# Mutating a nanobody against a molybdopterin synthase sulfur carrier subunit

The target is the molybdopterin synthase sulfur carrier subunit from Verrucomicrobiae.

Target sequence: MPVIIRIPSSLRNLADARDNFLTEASTVGEALDCLLKDCPDLKPHLEDERGNLPPFINVFLNEEDIRFLDGKASQCQQGDEISIVAAIAGG

Starting nanobody, numbered sequentially along the chain: QVQLQESGGGLVQAGDSLRLSCAASGRTEDIKTMGWFRQAPGKEREFVAASSKRTTIADSVKGRFTISRNNAKNTVYLQMNSLKPEDTAVYYCVAERVYREYETGDLVAYEYWGQGTQVTVSS

All structures and outcomes here come from computational prediction, and none was confirmed by experiment.

## Step 1: E29F/E101D/A109S/E111D

In the nanobody's CDR3, A109 rested on target F60 and E111 formed a salt bridge with target R67. Neither E29 in CDR1 nor E101 in CDR3 had a steady contact. The modelled interface improved, and this variant became the running best.

S109 kept the contact with F60 and added a hydrogen bond to target N58, while D111 kept the salt bridge. Backbone-to-backbone hydrogen bonds also appeared, from S109 to target A86 and I88 and from D111 to target I88 and G90. F29 and D101 stayed clear. Closer pairing of CDR3 with the target's strand probably helped, though no single mutation can take the credit.

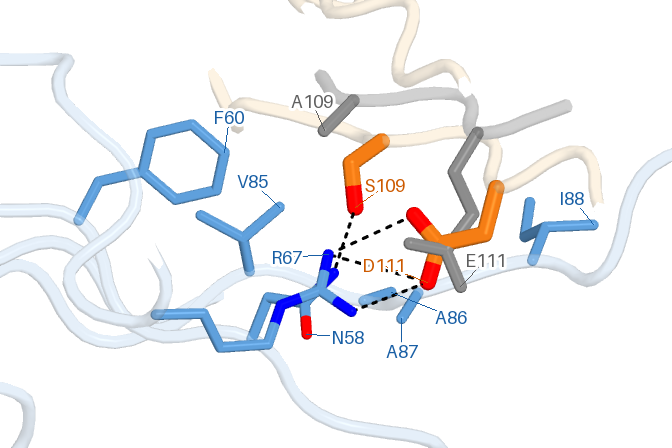
A109S and E111D near target N58, F60, R67 and I88, with old side chains in gray, new ones in orange and target residues in blue. Here and below, any dashes link polar atoms that lie close in one sampled model; the text goes by what most predictions agree on, which may be fewer bonds.

## Step 2: E96D/D106R/Y110N

In CDR3, E96 bridged to target R67 and lay against target D65 and F68. D106 touched target P8, hydrogen-bonded to target S9 and paired with target R12, while Y110 leaned on target I88. Computed binding went down sharply, and the mutations were dropped.

The variant could not be placed reliably on the target, so its contacts are unknown. Arginine at 106 would face another positive charge, and the shorter aspartate at 96 might not reach R67. Either could have contributed.

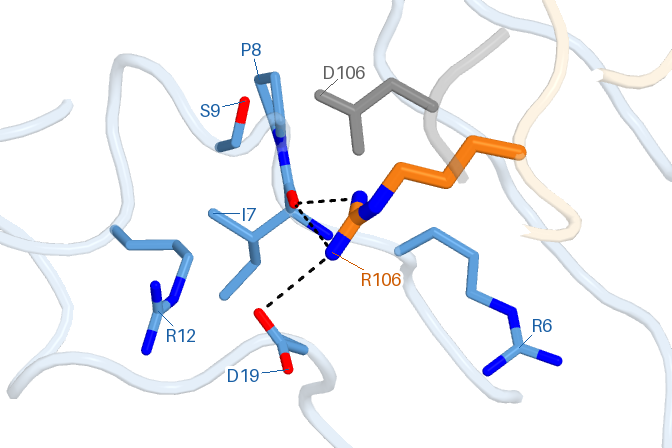
D106R beside target P8, S9 and R12.

## Step 3: R100Y/V108S/Y110S

Within CDR3, R100 had a salt bridge to target E63, and both V108 and Y110 lay against target I88. Computed binding was essentially unchanged, so the running best stayed.

Y100 found no steady partner, S108 only grazed the target, and nanobody D111 lost its backbone bond to I88. S110, however, hydrogen-bonded to the I88 backbone. Gains and losses may have cancelled, but neither the R100 salt bridge nor the ring at 110 seemed indispensable.

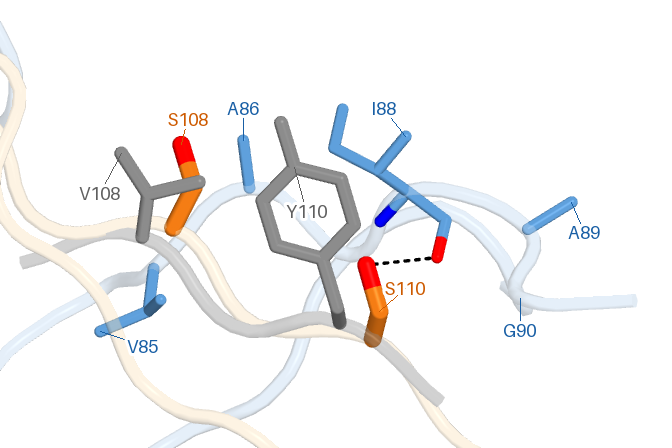
V108S and Y110S along target V85, A86, I88 and G90.

## Step 4: L107I/V108P/D111Y

The CDR3 residues L107 and V108 touched target V85 and I88, respectively. D111 held target R67 through its charge and target I88 and G90 through its backbone. The mutations were predicted to weaken binding greatly and were discarded.

No dependable bound structure emerged. Tyrosine cannot replace the salt bridge, and proline restricts the backbone right beside the segment that pairs with the target. Both are plausible causes.

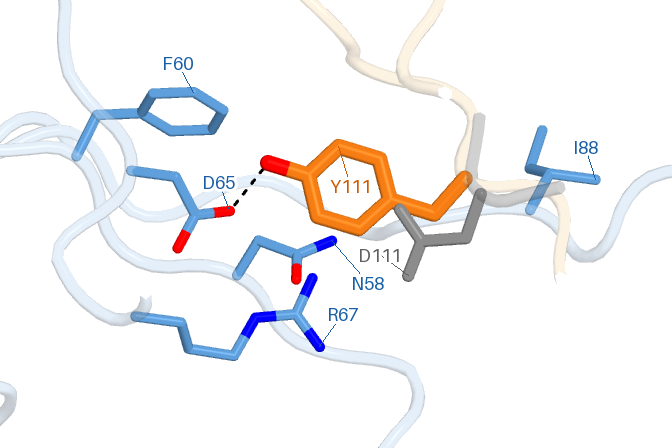
D111Y near target N58, D65, R67 and I88.

## Step 5: L107M/Y110I/D111P

These mutations replaced the CDR3 side chains that met target V85 (L107), I88 (Y110) and R67 (D111). The modelled interface deteriorated severely, leaving the running best in place.

The nanobody's position became uncertain. Proline at 111 lacks both a negative charge and a backbone amide hydrogen, so it could have disrupted the salt bridge and the backbone pairing together. The other two mutations may have added to the loss.

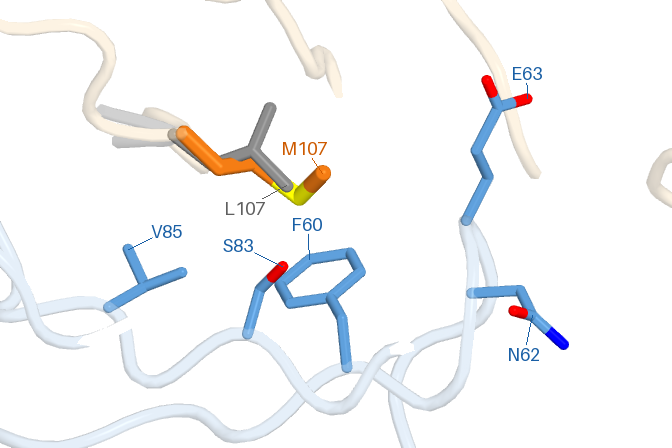
L107M among target F60, E63, S83 and V85.

## Step 6: S52R/L107T/D111W

S52 in CDR2 only brushed target E64, while L107 sat on target V85 and D111 paired with target R67. Computed binding fell steeply, and nothing was kept.

Again there was no trustworthy complex to inspect. Tyrosine, proline and tryptophan at 111 had all removed the acid facing R67, which suggests that this charge mattered. Each of those variants also changed L107, however, so the two positions cannot be separated.

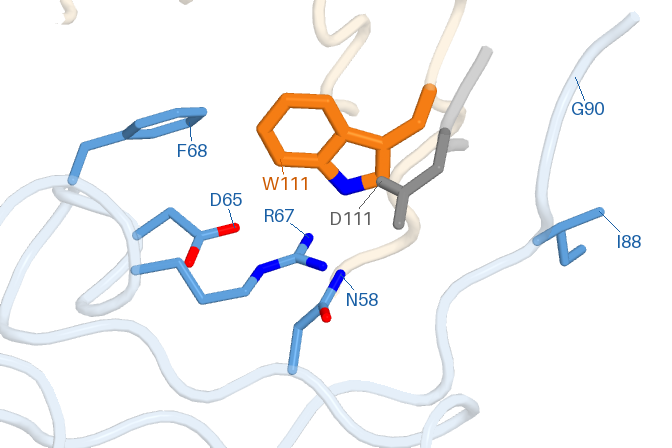
D111W near target N58, R67, F68 and G90.

## Step 7: D106E

This single CDR3 mutation lengthened the acid that touched target P8, hydrogen-bonded to target S9 and bridged to target R12. The modelled interface held about level, and D106 was retained.

E106 preserved all of those interactions and also lay against S9. Nanobody L107 gained contact with target F60 and E63, and D111 bonded to target N58, without a clear benefit. This site apparently accepted an acid of either length.

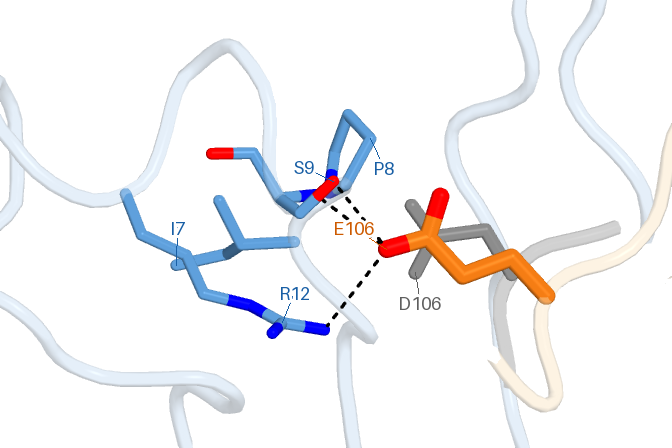
D106E beside target P8, S9 and R12.

## Step 8: K32H

K32 in CDR1 hydrogen-bonded to the backbone of target E63. Histidine was predicted to leave binding much as it was, and the running best did not change.

H32 made the same bond, so the ability to donate a hydrogen bond may have mattered more than lysine's charge. Elsewhere, target F68 gained nanobody V94 as a neighbor and lost close contact with T56, while nanobody E96 bonded to target N58.

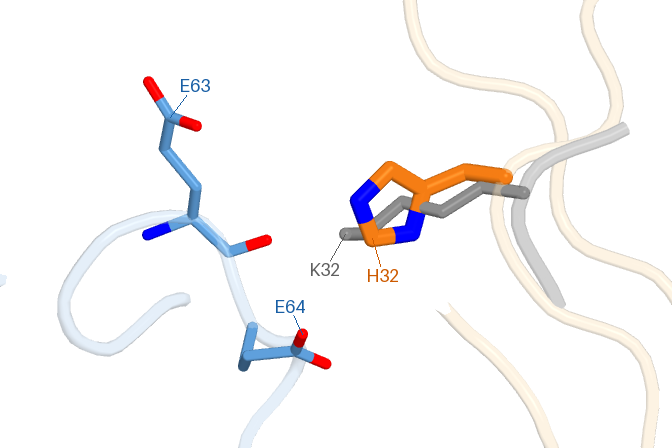
K32H next to target E63 and E64.

## Step 9: T33G/E96R/L107Y

T33 in CDR1 and E96 in CDR3 both touched target F68, with E96 also bridging to target R67. L107 met target V85. The modelled interface deteriorated drastically, and the variant was set aside.

The prediction settled on no reliable arrangement. Arginine at 96 might have suited the nearby target D65, but it would turn attraction to R67 into repulsion. Glycine at 33 would also remove part of the surface cradling F68.

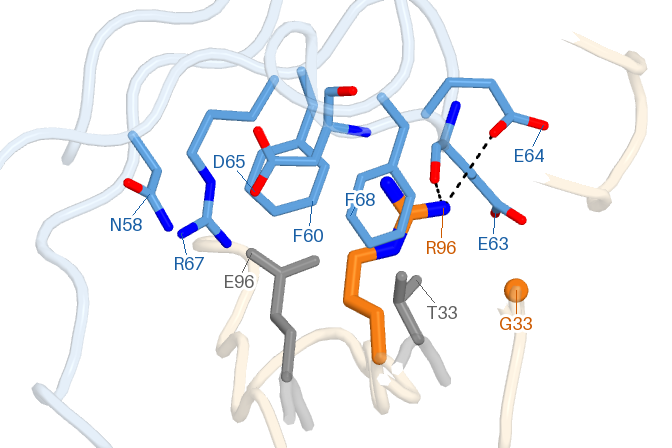
E96R and T33G around target F60, D65, R67 and F68.

## Step 10: A50L/T104D/S109L

A50 in CDR2 lay against target F68, and T104 in CDR3 skimmed target S9 and R12. S109 bonded to target N58, touched target F60 and paired with the target backbone. Together, the mutations were predicted to weaken binding drastically, so none was carried forward.

With the complex poorly defined, the cause is uncertain. Leucine at 109 cannot make serine's side-chain hydrogen bond, and leucine at 50 may have crowded F68.

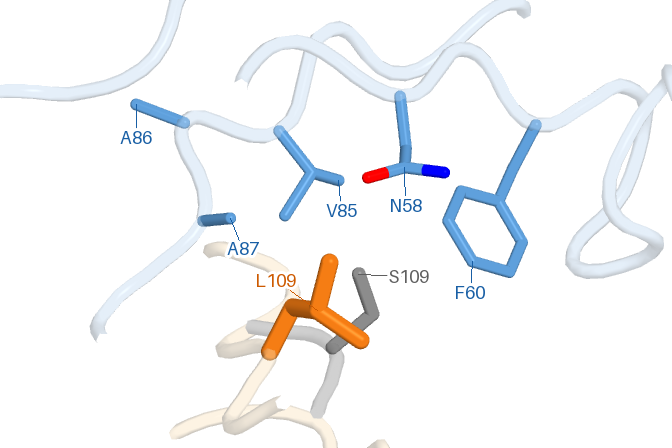
S109L near target N58, F60, V85 and A86.

## Step 11: D30Y/E96L/S109A/Y110Q

D30 in CDR1 had no steady partner. In CDR3, E96 bridged to target R67, S109 bonded to target N58, and Y110 touched target I88. Computed binding went down, and the running best stood.

L96 made contact with target F60, D65 and F68 but could not form the salt bridge. A109 lost the bonds to N58 and to the backbone of target A86. Q110 only grazed I88, Y30 stayed clear, and nanobody K32 lost its bond to target E63. The added nonpolar contact probably failed to repay the lost polar ones.

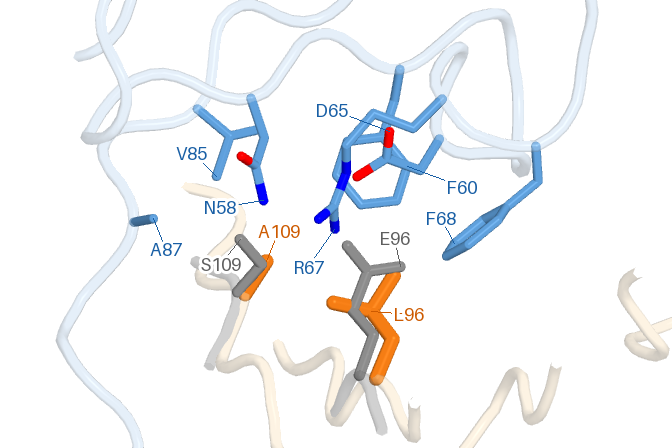
E96L and S109A near target N58, F60, D65 and R67.

## Step 12: T33M/T104D/D106I/S109L

T33 touched target F68, and T104 brushed target S9 and R12. D106 made polar contacts with that same pair, while S109 bonded to target N58. The modelled interface deteriorated badly, and all four mutations were dropped.

No convincing binding position was found. Isoleucine and leucine would strip the side-chain hydrogen bonds from two CDR3 anchors at once. This variant shared T104D and S109L with step 10, but neither was tested alone.

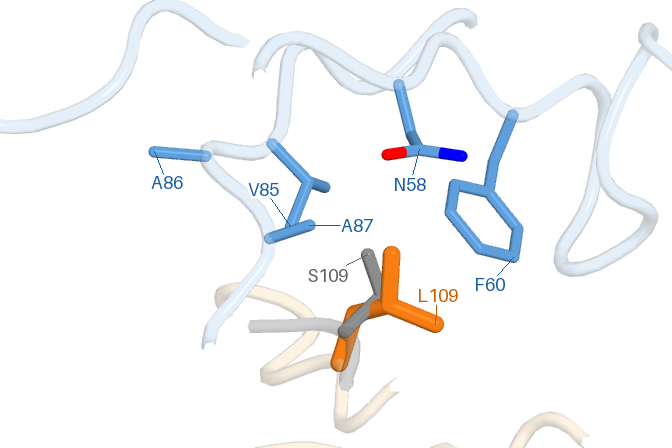
S109L with target N58, F60, A86 and A87.

## Step 13: V108A

V108 in CDR3 rested against target I88. Trimming it to alanine was predicted to weaken binding greatly, so valine stayed.

This mutation alone left the nanobody without a well-defined position. Lost nonpolar contact is the obvious guess, yet serine had been tolerated here alongside two other mutations in step 3. The contacts do not explain that difference, and the effect may depend on neighboring residues.

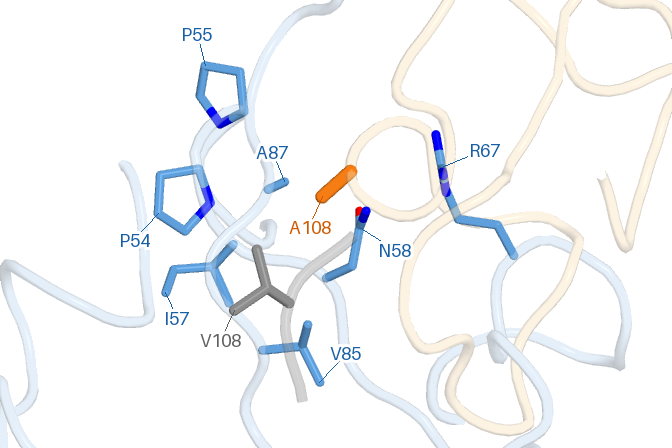
V108A, laid onto the earlier design's pose, near target N58, V85 and A87.

## Step 14: Y110Q

The CDR3 tyrosine that leaned on target I88 became glutamine, this time as the only mutation. Computed binding went up, and the variant became the running best.

Q110 touched both I88 and target G90. A slim, flexible side chain may follow this end of the target better than a rigid ring. The same mutation had been part of the weaker variant in step 11, which shows how companions can hide a useful change.

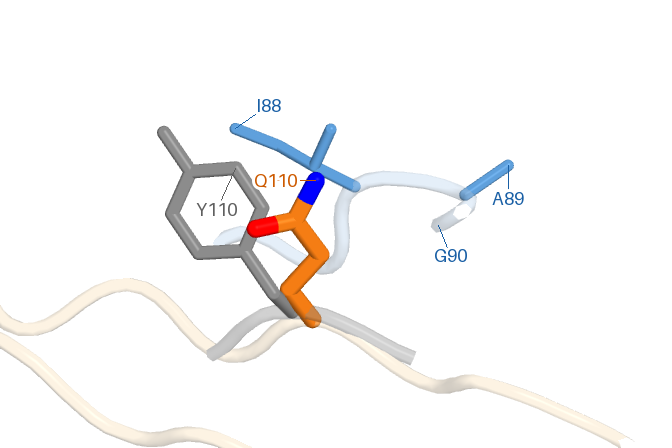
Y110Q along target I88, A89 and G90.

## Step 15: Y99M/S109Y/Y112T

In CDR3, Y99 had only glancing contact with target I88, S109 bonded to target N58 and A86, and Y112 lay against target G90. The modelled interface deteriorated, and the mutations were not kept.

M99 settled against I88. Y109 spread over target N58, F60 and V85 to A87, keeping the backbone pairing but losing serine's side-chain hydrogen bonds. T112 had no steady contact, and nanobody D111 lost its backbone bond to G90. A large residue could therefore fit at 109, but its extra surface apparently did not offset these losses.

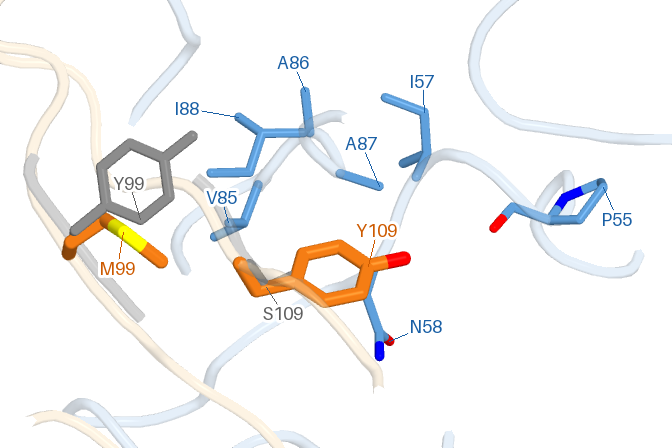
S109Y and Y99M near target N58, V85, A86 and I88.

## Step 16: V98F/L107Y/Q110M

The CDR3 residues V98, L107 and Q110 touched, respectively, target F60, V85, and I88 together with G90. The mutations were predicted to weaken binding, so the running best remained.

F98 extended its contacts to target E63 and V85, while Y107 and M110 kept their predecessors' partners. Nanobody K53 lost a salt bridge to E63. The larger rings may have disturbed that acid's surroundings, though the contacts give no firm explanation.

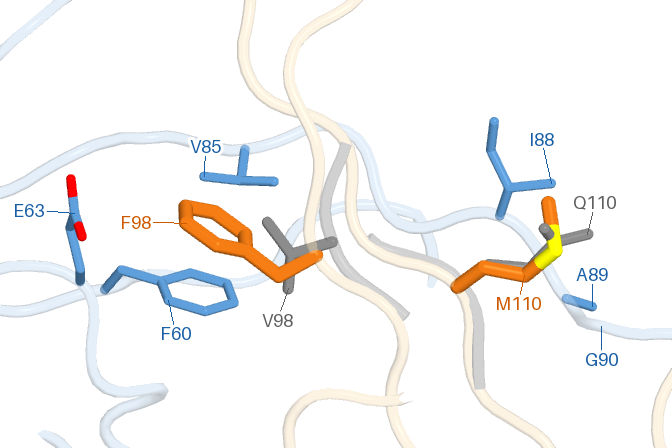
Q110M and V98F near target F60, E63, V85 and I88.

## Step 17: S52G/T55L/R100Y

In the running best, S52 in CDR2 hydrogen-bonded to target E64, while T55 in CDR2 and R100 in CDR3 had no steady contacts. The modelled interface improved, and this variant took over as the running best.

None of the new residues held a steady contact, but their neighbors shifted. Nanobody K53 gave up its salt bridge to target E63 and bonded to the backbone of target N62, and both K53 and R54 came to lie against E64. Glycine may have let CDR2 settle closer, although its effect was not isolated.

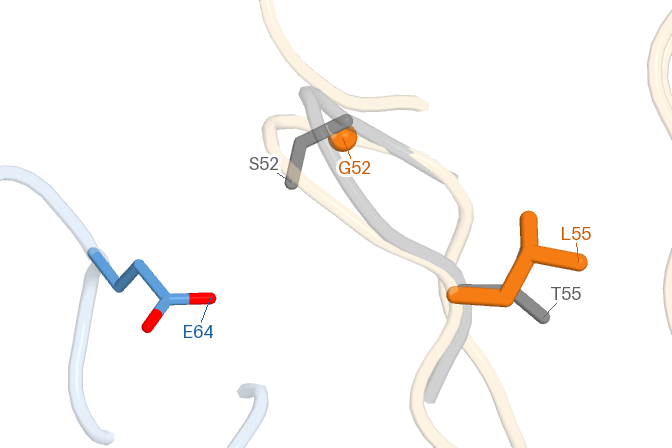
S52G and T55L near target E64.

## Step 18: R97K

R97 in CDR3 had no steady contact with the target. Computed binding barely moved with lysine in its place, and arginine was retained.

K97 also made no steady contact, as might be expected of a charge-preserving swap at a position that did not engage the target.

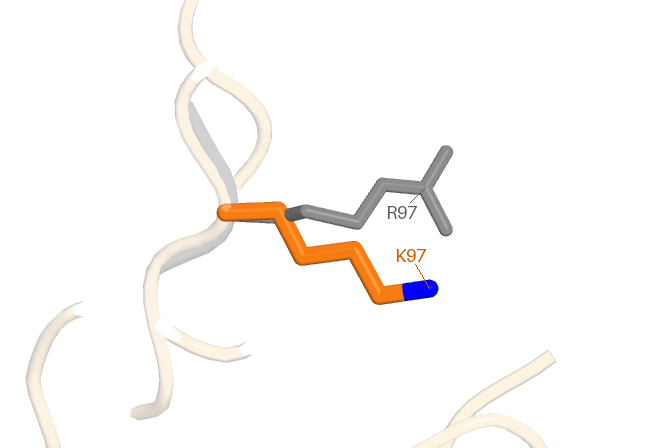
R97K, with no target residue close enough to be drawn.

## What the predictions favor

The best design overall came from step 17 and carried E29F/S52G/T55L/R100Y/E101D/A109S/Y110Q/E111D. Its interface was confidently modelled, and its predicted binding was far stronger than at the start.

Final sequence: QVQLQESGGGLVQAGDSLRLSCAASGRTFDIKTMGWFRQAPGKEREFVAASGKRLTIADSVKGRFTISRNNAKNTVYLQMNSLKPEDTAVYYCVAERVYYDYETGDLVSQDYWGQGTQVTVSS

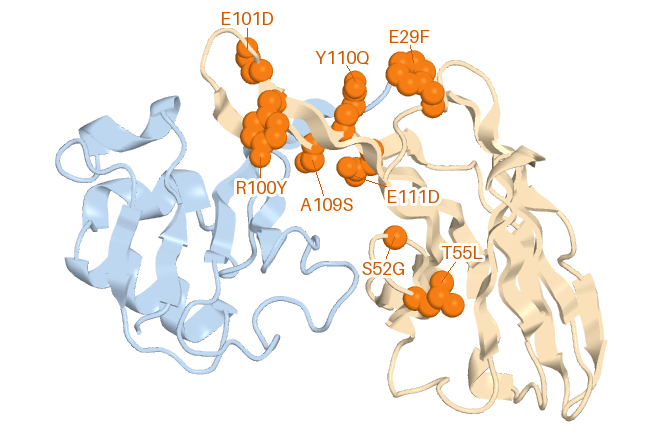
The final complex, with the target in pale blue, the nanobody in pale orange and side chains that differ from the start as orange spheres.

The predictions favor a CDR3 that pairs its backbone with target A86, I88 and G90. Along that stretch of the nanobody, they favor serine at 109 to bond with target N58, valine at 108 against target I88 and glutamine at 110. V98 and L107 supply moderately sized nonpolar contacts to target F60 and V85.

The favored charges are acids at nanobody positions 96 and 111 facing target R67, and aspartate or glutamate at 106 beside target S9. Target F68 sits among nanobody T33, F37, F47, A50 and V94. A hydrogen-bond donor at nanobody position 32, together with K53 and R54, serves the target loop from N62 to E64.

The predictions argue against removing or reversing those acids, placing proline in the pairing segment, shrinking V108 to alanine, or trading hydrogen bonds for bulk. Apart from V108A, these warnings rest on combined mutations, so they apply more firmly to the pattern than to any one residue.